# Designing a nanobody against Cmr5

Our target is Cmr5, a CRISPR type III-B protein from a Candidatus Bathyarchaeota archaeon: MEALNYPKILVEKFYRLAFNRNFAEAERLLGRIKNRLPKGDWGKGFLAALEGVLAACRTRDDKYVFVNKLPNDKKQLLKAAKDFRLRKESQVSSDFDKGFFTAWEYLAKIMAEGKVKRPS

Our starting binder is a nanobody of 124 residues: QVQLVESGGGLVQAGGSLRLSCAASGRTSLIFAMGWFRQAPGKEREFVAAIEDISGSTYYADSVKGRFTISRDNAKNTVYLQMNSLKPEDTAVYYCAAMRYPFTLTEESKYSYWGQGTQVTVSS

Predicted structure:
Amino acid sequence: MEALNYPKILVEKFYRLAFNRNFAEAERLLGRIKNRLPKGDWGKGFLAALEGVLAACRTRDDKYVFVNKLPNDKKQLLKAAKDFRLRKESQVSSDFDKGFFTAWEYLAKIMAEGKVKRPS
Amino acid sequence: QVQLVESGGGLVQAGGSLRLSCAASGRTSLIFAMGWFRQAPGKEREFVAAIEDISGSTYYADSVKGRFTISRDNAKNTVYLQMNSLKPEDTAVYYCAAMRYPFTLTEESKYSYWGQGTQVTVSS
């Protein structure tokens, strides 16, 4: 299945809020995003990825959280985006996987573009 | 489906070394990260180390940092745990596990596939 429509502007804002530790507003925005996602497994996967990032951001000083190990430079962020894209497009990927890794691919891309800053 | 098989456990004196191996087979392209957990008698299973696929980043519990090294041989779909300077408190059943999604690497419930475990016993 081709990439499904999702509210990119709201998702970018969600990532920015979560990374800036504005969790109450991020969670409120997550509810709005949920209502605009496809209802099947793709949408469930996409939502699960966002919920996972929010949970990770709430964990202060957790060195075991992958989000805190995301690369800082544009070239490495684009490589991460490509790796997520390959997982999204794998022949063994479920619709859940496709939605899940679309959300992670988008995060890596907007970080590479400087639109969202890795959490401190 | 992914299958994980541990090997390399055994009995070793304190201060000694062991190398554990975990061979993955099946749909290994689903694996985002592989790691090791351990469970000592009467204790809850605890995180030891993990390595993730994207950048090869490694993660260690504080209790093993500097003594244990996790590594990966992608050609063999195998992850290794080199355990040096072993202590009696390292005695446990060591489990290999694989995580499908980039969740928190210490969160046991997020690992989708598990091996049967291999016993490591460190005598004083």

The site is partly helix and partly loop. The binder's CDR1 lies against target Arg87 and Val92, CDR2 reaches Tyr64, Phe66 and Lys69, and CDR3 runs from Tyr64 to an aromatic patch around Phe100. Numbering is sequential along each chain, with no antibody scheme, and edits always refer to the binder.

Every structure and binding outcome here comes from computation, and none has been measured. We compare each variant with the baseline, meaning the best design so far.

## CDR3 and the CDR1 flank

Introduced into the starting design, F103W/T106S produces a predicted gain in binding. Binder Trp103 rests on target Phe100 as the phenylalanine did, and Ser106 keeps the threonine's contact with target Tyr64. Binder Ser29 gains a backbone hydrogen bond to target Arg87. The larger ring may cover more surface, though this variant cannot separate the edits. Both enter the baseline.

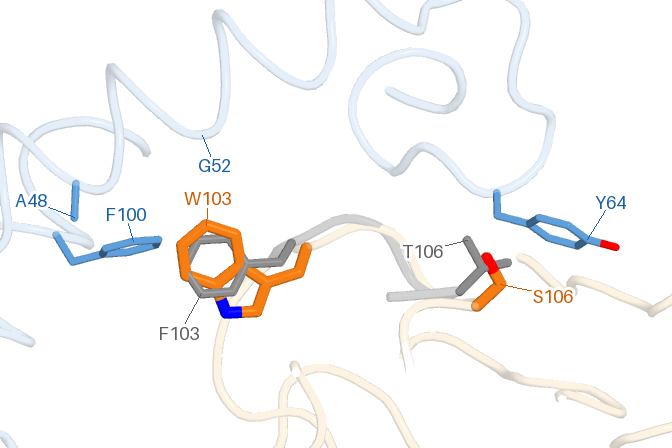
F103W/T106S near target Ala48, Gly52, Tyr64 and Phe100, with old side chains gray, new ones orange and target residues blue. These views use one predicted model apiece and draw its polar contacts as dashes; the discussion ignores those that don't recur across predictions.

The R27Y/F32Y variant probably binds about as well as the baseline. Binder Tyr27 takes over the arginine's contact with target Val92. Phe32 sat against target Phe66, whereas Tyr32 only grazes Phe66, Phe84 and Arg87. Elsewhere, binder Trp103 reaches target Gly52, but binder Asp53 comes close to the like charge of target Asp83. These shifts may cancel, and we keep the baseline.

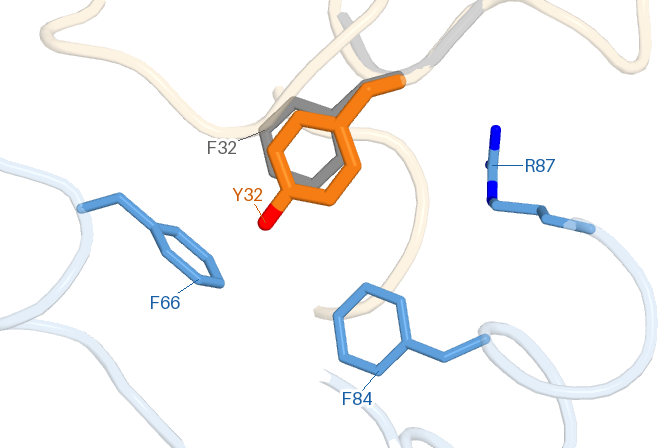
F32Y beside target Phe66, Phe84 and Arg87.

The binder with F32D/E52L/R100Q should bind far less avidly than the baseline. It has no reliable modelled pose, so we can only look at what it gives up. Binder Phe32 and Glu52 both lay against target Phe66, and Arg100 formed a salt bridge with target Asp97. A small, charged aspartate seems a poor partner for an aromatic ring, but any of the edits could contribute. We drop them.

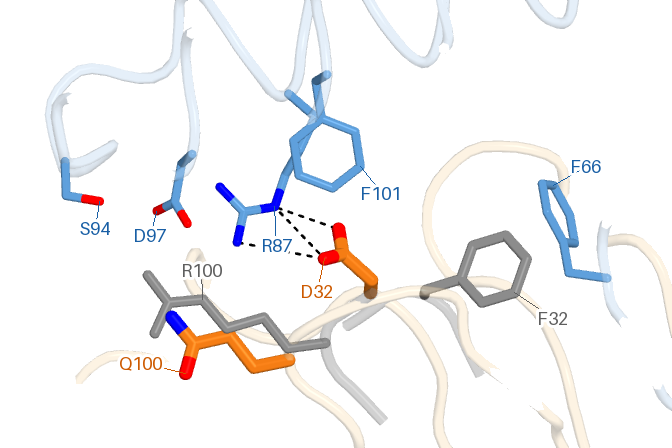
R100Q and F32D with target Phe66, Arg87, Ser94, Asp97 and Phe101.

## Around the target's Tyr64 loop

With I31G/S57P/Y59R, the nanobody is predicted to bind much more loosely, again without a dependable pose. In the baseline, binder Ile31 makes a backbone hydrogen bond to target Arg87, Ser57 touches target Lys69, and Tyr59 lies against target Tyr64 and Lys69. Glycine and proline could reshape their loops, while arginine brings positive charge toward a lysine. We cannot tell which matters, and none is kept.

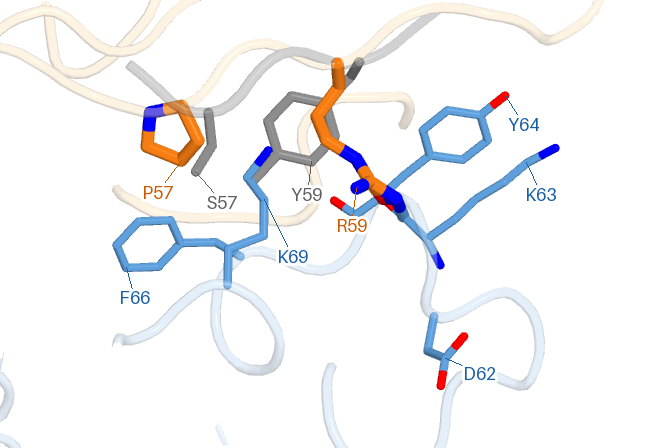
Y59R and S57P near target Asp62, Lys63, Tyr64, Phe66 and Lys69.

Computed affinity after S29L/R100E/L105F stands above that of the baseline. Binder Phe105 retains the leucine's backbone hydrogen bond with target Tyr64 and its contact with Phe66, and binder Ile54 now meets Phe66 too. Yet Leu29 loses the serine's hydrogen bond, only brushing target Arg87, Ser90 and Val92, and Glu100 turns the salt bridge with target Asp97 into a like-charge encounter. Perhaps better packing around Phe66 outweighs those costs. All three edits go forward together.

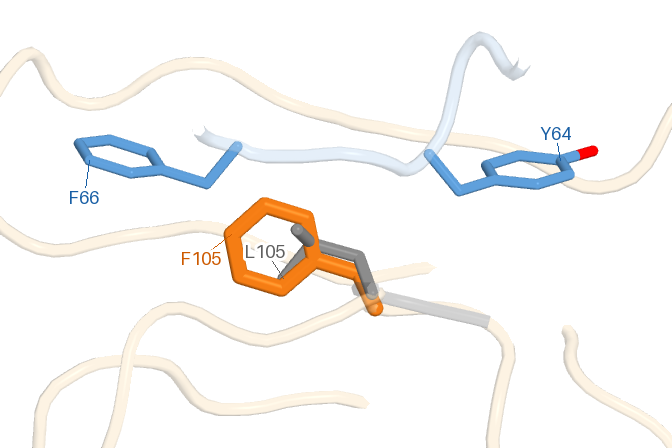
L105F beside target Tyr64 and Phe66.

Y59V, on its own, comes out favorable in the prediction. The binder's tyrosine lay against target Tyr64 and Lys69, while the valine lies against Tyr64 and Lys63. Next door, the backbone hydrogen bond of binder Tyr60 moves from target Tyr64 to Lys63. A compact nonpolar side chain may let this stretch settle more comfortably against the target loop. Val59 joins the baseline.

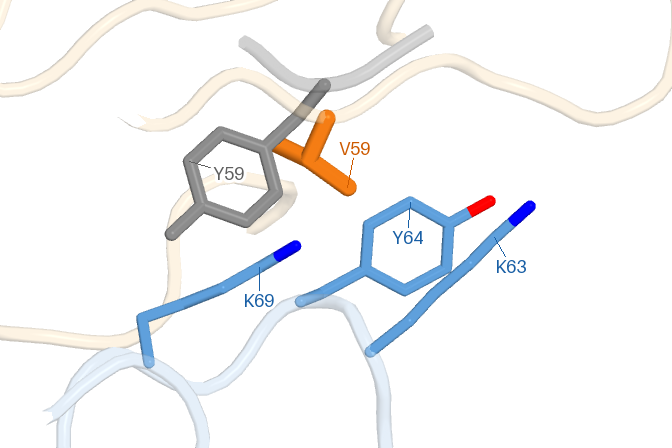
Y59V with target Lys63, Tyr64 and Lys69.

## The aromatic patch and the Arg87 edge

Introducing R27I/S57Y/P102T produces a large predicted loss in binding, and the model cannot place the binder with confidence. Binder Arg27 touched target Val92, and Ser57 grazed target Lys69. Pro102 was nestled among target Phe66, Phe100, Phe101 and Trp104, a nonpolar setting that may suit threonine's hydroxyl poorly. The other edits remain suspects too, and the baseline stays.

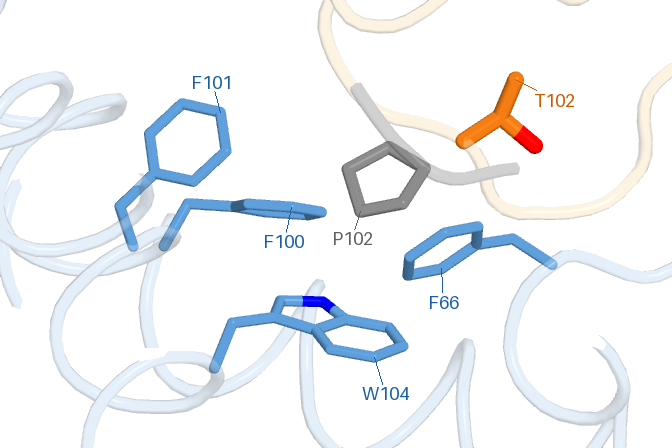
P102T, laid onto the earlier design's pose, among target Phe66, Phe100, Phe101 and Trp104.

The L30S variant probably binds about equally well. Binder Leu30 leaned on target Val92, whereas the serine just skims target Arg87. Binder Ser57 also sits more firmly on target Lys69. The leucine's contact apparently adds little, but with nothing gained, we keep Leu30.

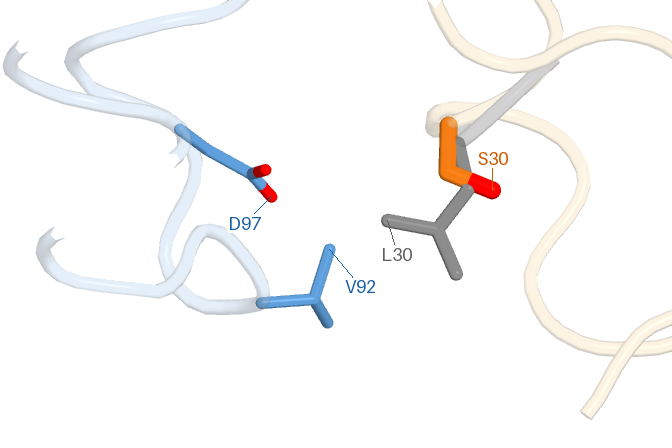
L30S shown with target Val92 and Asp97.

A binder carrying F32P/F105K should bind far less avidly, and no trustworthy pose emerges. Binder Phe32 covered target Phe66 and Arg87, while Phe105 lay against target Tyr64 and Phe66 and made a backbone hydrogen bond with Tyr64. Removing both rings from around Phe66 could be costly, as could proline's constraint on CDR1 or lysine's charge. Neither edit is kept.

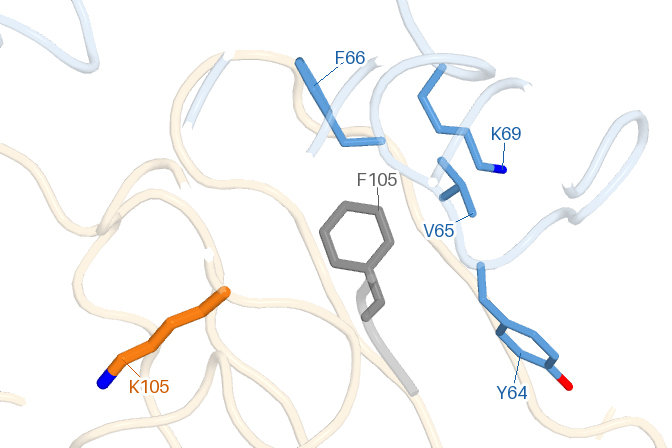
F105K, laid onto the earlier design's pose, near target Tyr64, Val65, Phe66 and Lys69.

With R27K/P102L, the model predicts much looser binding and leaves the pose uncertain. Lysine preserves the charge of binder Arg27, which touched target Val92, so suspicion leans toward position 102. Leucine is nonpolar, but its shape may fit poorly where proline sat among target Phe66, Phe100, Phe101 and Trp104. That remains an inference from a paired change. The baseline stands.

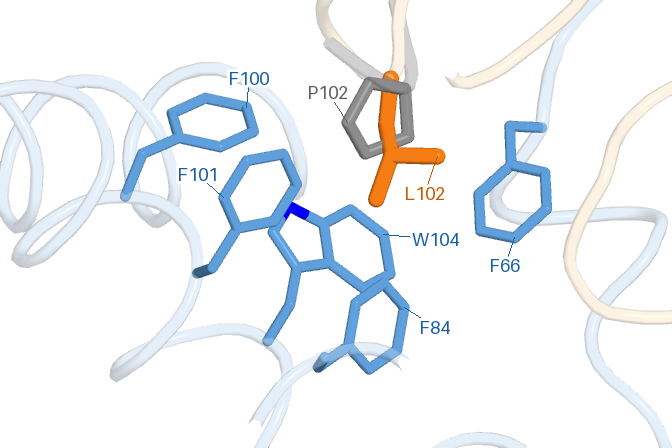
P102L among target Phe66, Phe84, Phe100, Phe101 and Trp104.

## Along CDR3 and back to CDR1

Predicted affinity after W103F falls below that of the baseline. This reversal isolates one of our first edits and shows that the model prefers tryptophan here. Both rings rest on target Phe100, so the contact partner alone does not explain the difference, though the broader indole plausibly buries more surface. Trp103 stays.

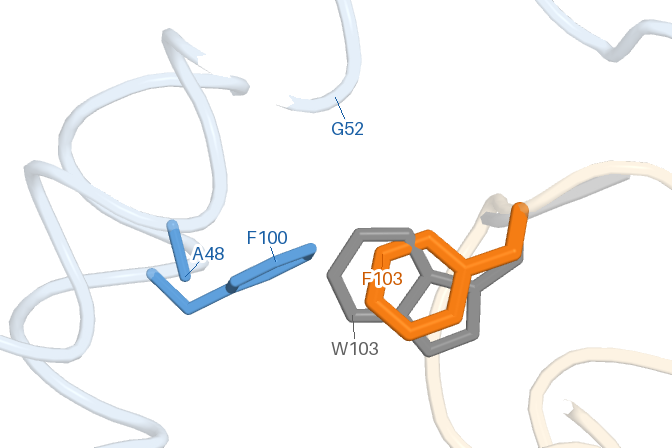
W103F beside target Ala48, Gly52 and Phe100.

S57N/Y101R/S106R is computed to be unfavorable. Binder Asn57 grazes target Lys69, as serine did. Arg101 replaces the tyrosine's hydrogen bond to target Asp97 with a salt bridge and still meets Phe96 and Phe100, but loses Phe101. Arg106 stays on target Tyr64 and adds a salt bridge to target Asp61.

Meanwhile, binder Thr58 loses its backbone hydrogen bond to target Lys69, Val59 leaves target Lys63, and Thr104 trades packing on target Tyr64 for a hydrogen bond to its backbone. The new salt bridges seem not to repay these losses, so we discard the set.

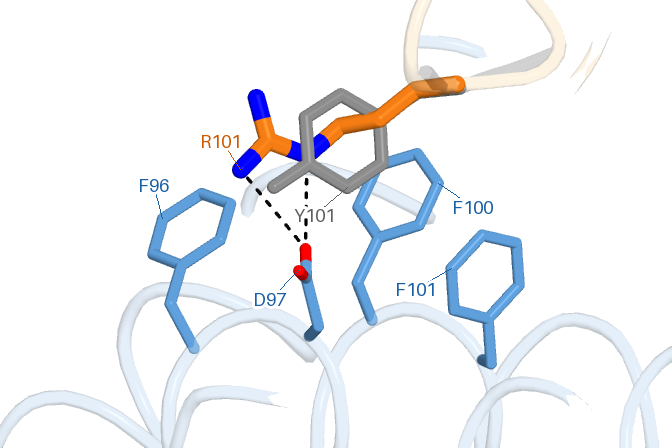
Y101R with target Phe96, Asp97, Phe100 and Phe101.

Introduced into the baseline, P102S/F105W brings a steep predicted loss in binding, with no convincing pose. A small polar serine replaces binder Pro102 in the target's aromatic patch, and a bulkier ring replaces Phe105 against target Tyr64 and Phe66. The first could leave a gap and the second could crowd the loop. We keep neither.

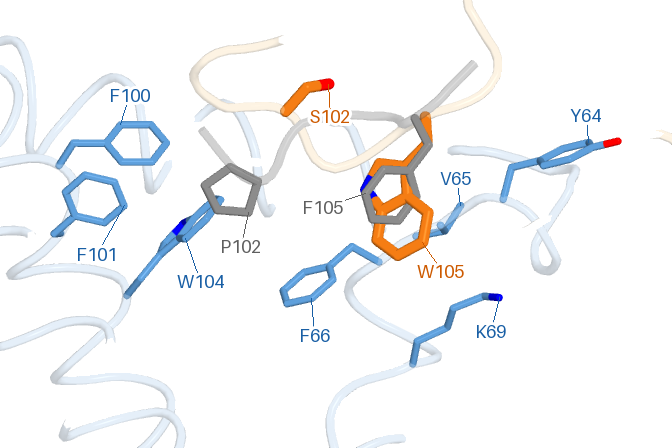
F105W and P102S near target Tyr64, Val65, Phe66, Lys69, Phe100, Phe101 and Trp104.

The S106W variant probably binds far worse. The tryptophan touches target Tyr64 just as serine did. Binder Trp103 gains contact with target Gly52, while binder Tyr60 loses its backbone hydrogen bond to target Lys63. These modest shifts hardly explain so large a drop, although extra bulk may disturb the fit along this loop. Ser106 stays.

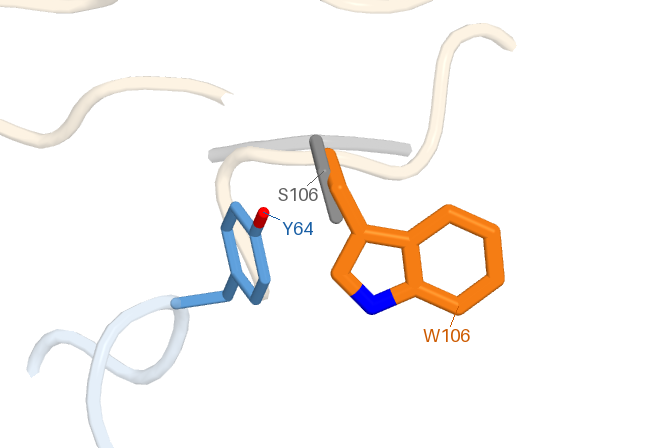
S106W beside target Tyr64.

The binder with P102I/T104A should bind about as avidly as the baseline. Binder Ile102 keeps the proline's aromatic partners and also reaches target Phe84. Ala104 only brushes target Tyr64 and Val65, where threonine sat against Tyr64, and binder Ser57 firms up on target Lys69. So proline is not indispensable, and isoleucine may have a shape that leucine lacks. A gain and a loss could be cancelling here, and the baseline is unchanged.

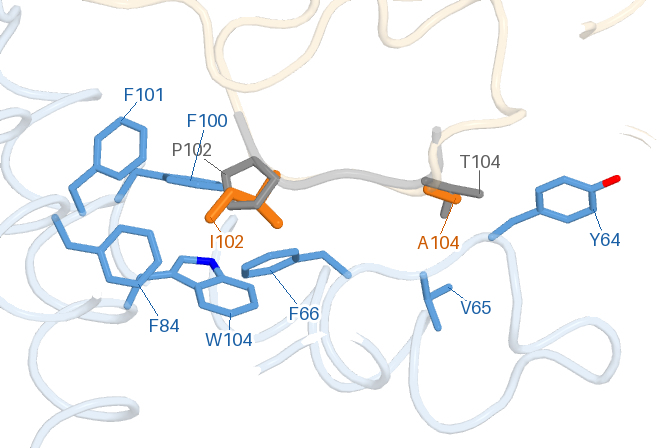
P102I/T104A with target Tyr64, Val65, Phe66, Phe84, Phe100, Phe101 and Trp104.

With F32L/E100R, the nanobody is predicted to bind more tightly. Binder Leu32 keeps the phenylalanine's contacts with target Phe66 and Arg87, and Arg100 restores the salt bridge to target Asp97 in place of a like-charge pairing. Binder Leu29 and Trp103 gain backbone hydrogen bonds with target Arg87 and Phe66, respectively, and Ser57 settles on target Lys69. The charge correction is an appealing explanation, but it is not tested alone. Both edits are carried forward.

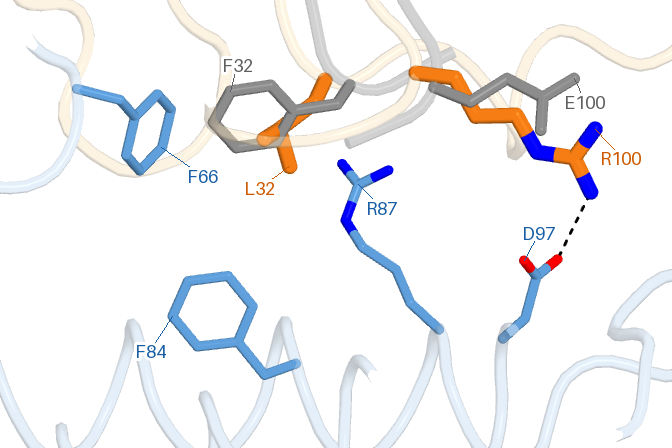
F32L/E100R with target Phe66, Phe84, Arg87 and Asp97.

## The whole interface

That variant is our best design. It differs from the start by S29L/F32L/Y59V/F103W/L105F/T106S, has a confidently modelled interface, and is predicted to bind far better.

Here is its sequence: QVQLVESGGGLVQAGGSLRLSCAASGRTLLILAMGWFRQAPGKEREFVAAIEDISGSTVYADSVKGRFTISRDNAKNTVYLQMNSLKPEDTAVYYCAAMRYPWTFSEESKYSYWGQGTQVTVSS

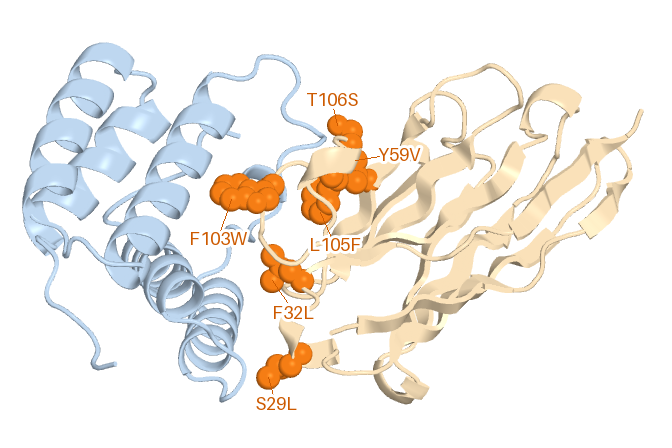
The final complex, with the target pale blue, the binder pale orange and side chains that differ from the start as orange spheres.

So what does this target want? The predictions favor nonpolar cover for its aromatic residues. On the binder, that means Tyr101 against the Phe100 patch, proline or perhaps isoleucine at 102, tryptophan at 103, and Leu32, Ile54 and Phe105 around target Phe66. Along the target's Tyr64 loop, they favor compact side chains, with valine at binder position 59 and serine at 106.

Backbone hydrogen bonds to target Tyr64, Phe66 and Arg87 accompany this packing. Arginine at binder position 100 complements target Asp97, although that salt bridge is not essential in the models. Binder positions 27 and 30 tolerate some change.

The clearest thing to avoid is tryptophan at 106. More tentatively, since these edits come in groups, the predictions discourage aspartate or proline at 32, serine, threonine or leucine at 102, lysine or tryptophan at 105, and giving up aromatic packing for extra salt bridges.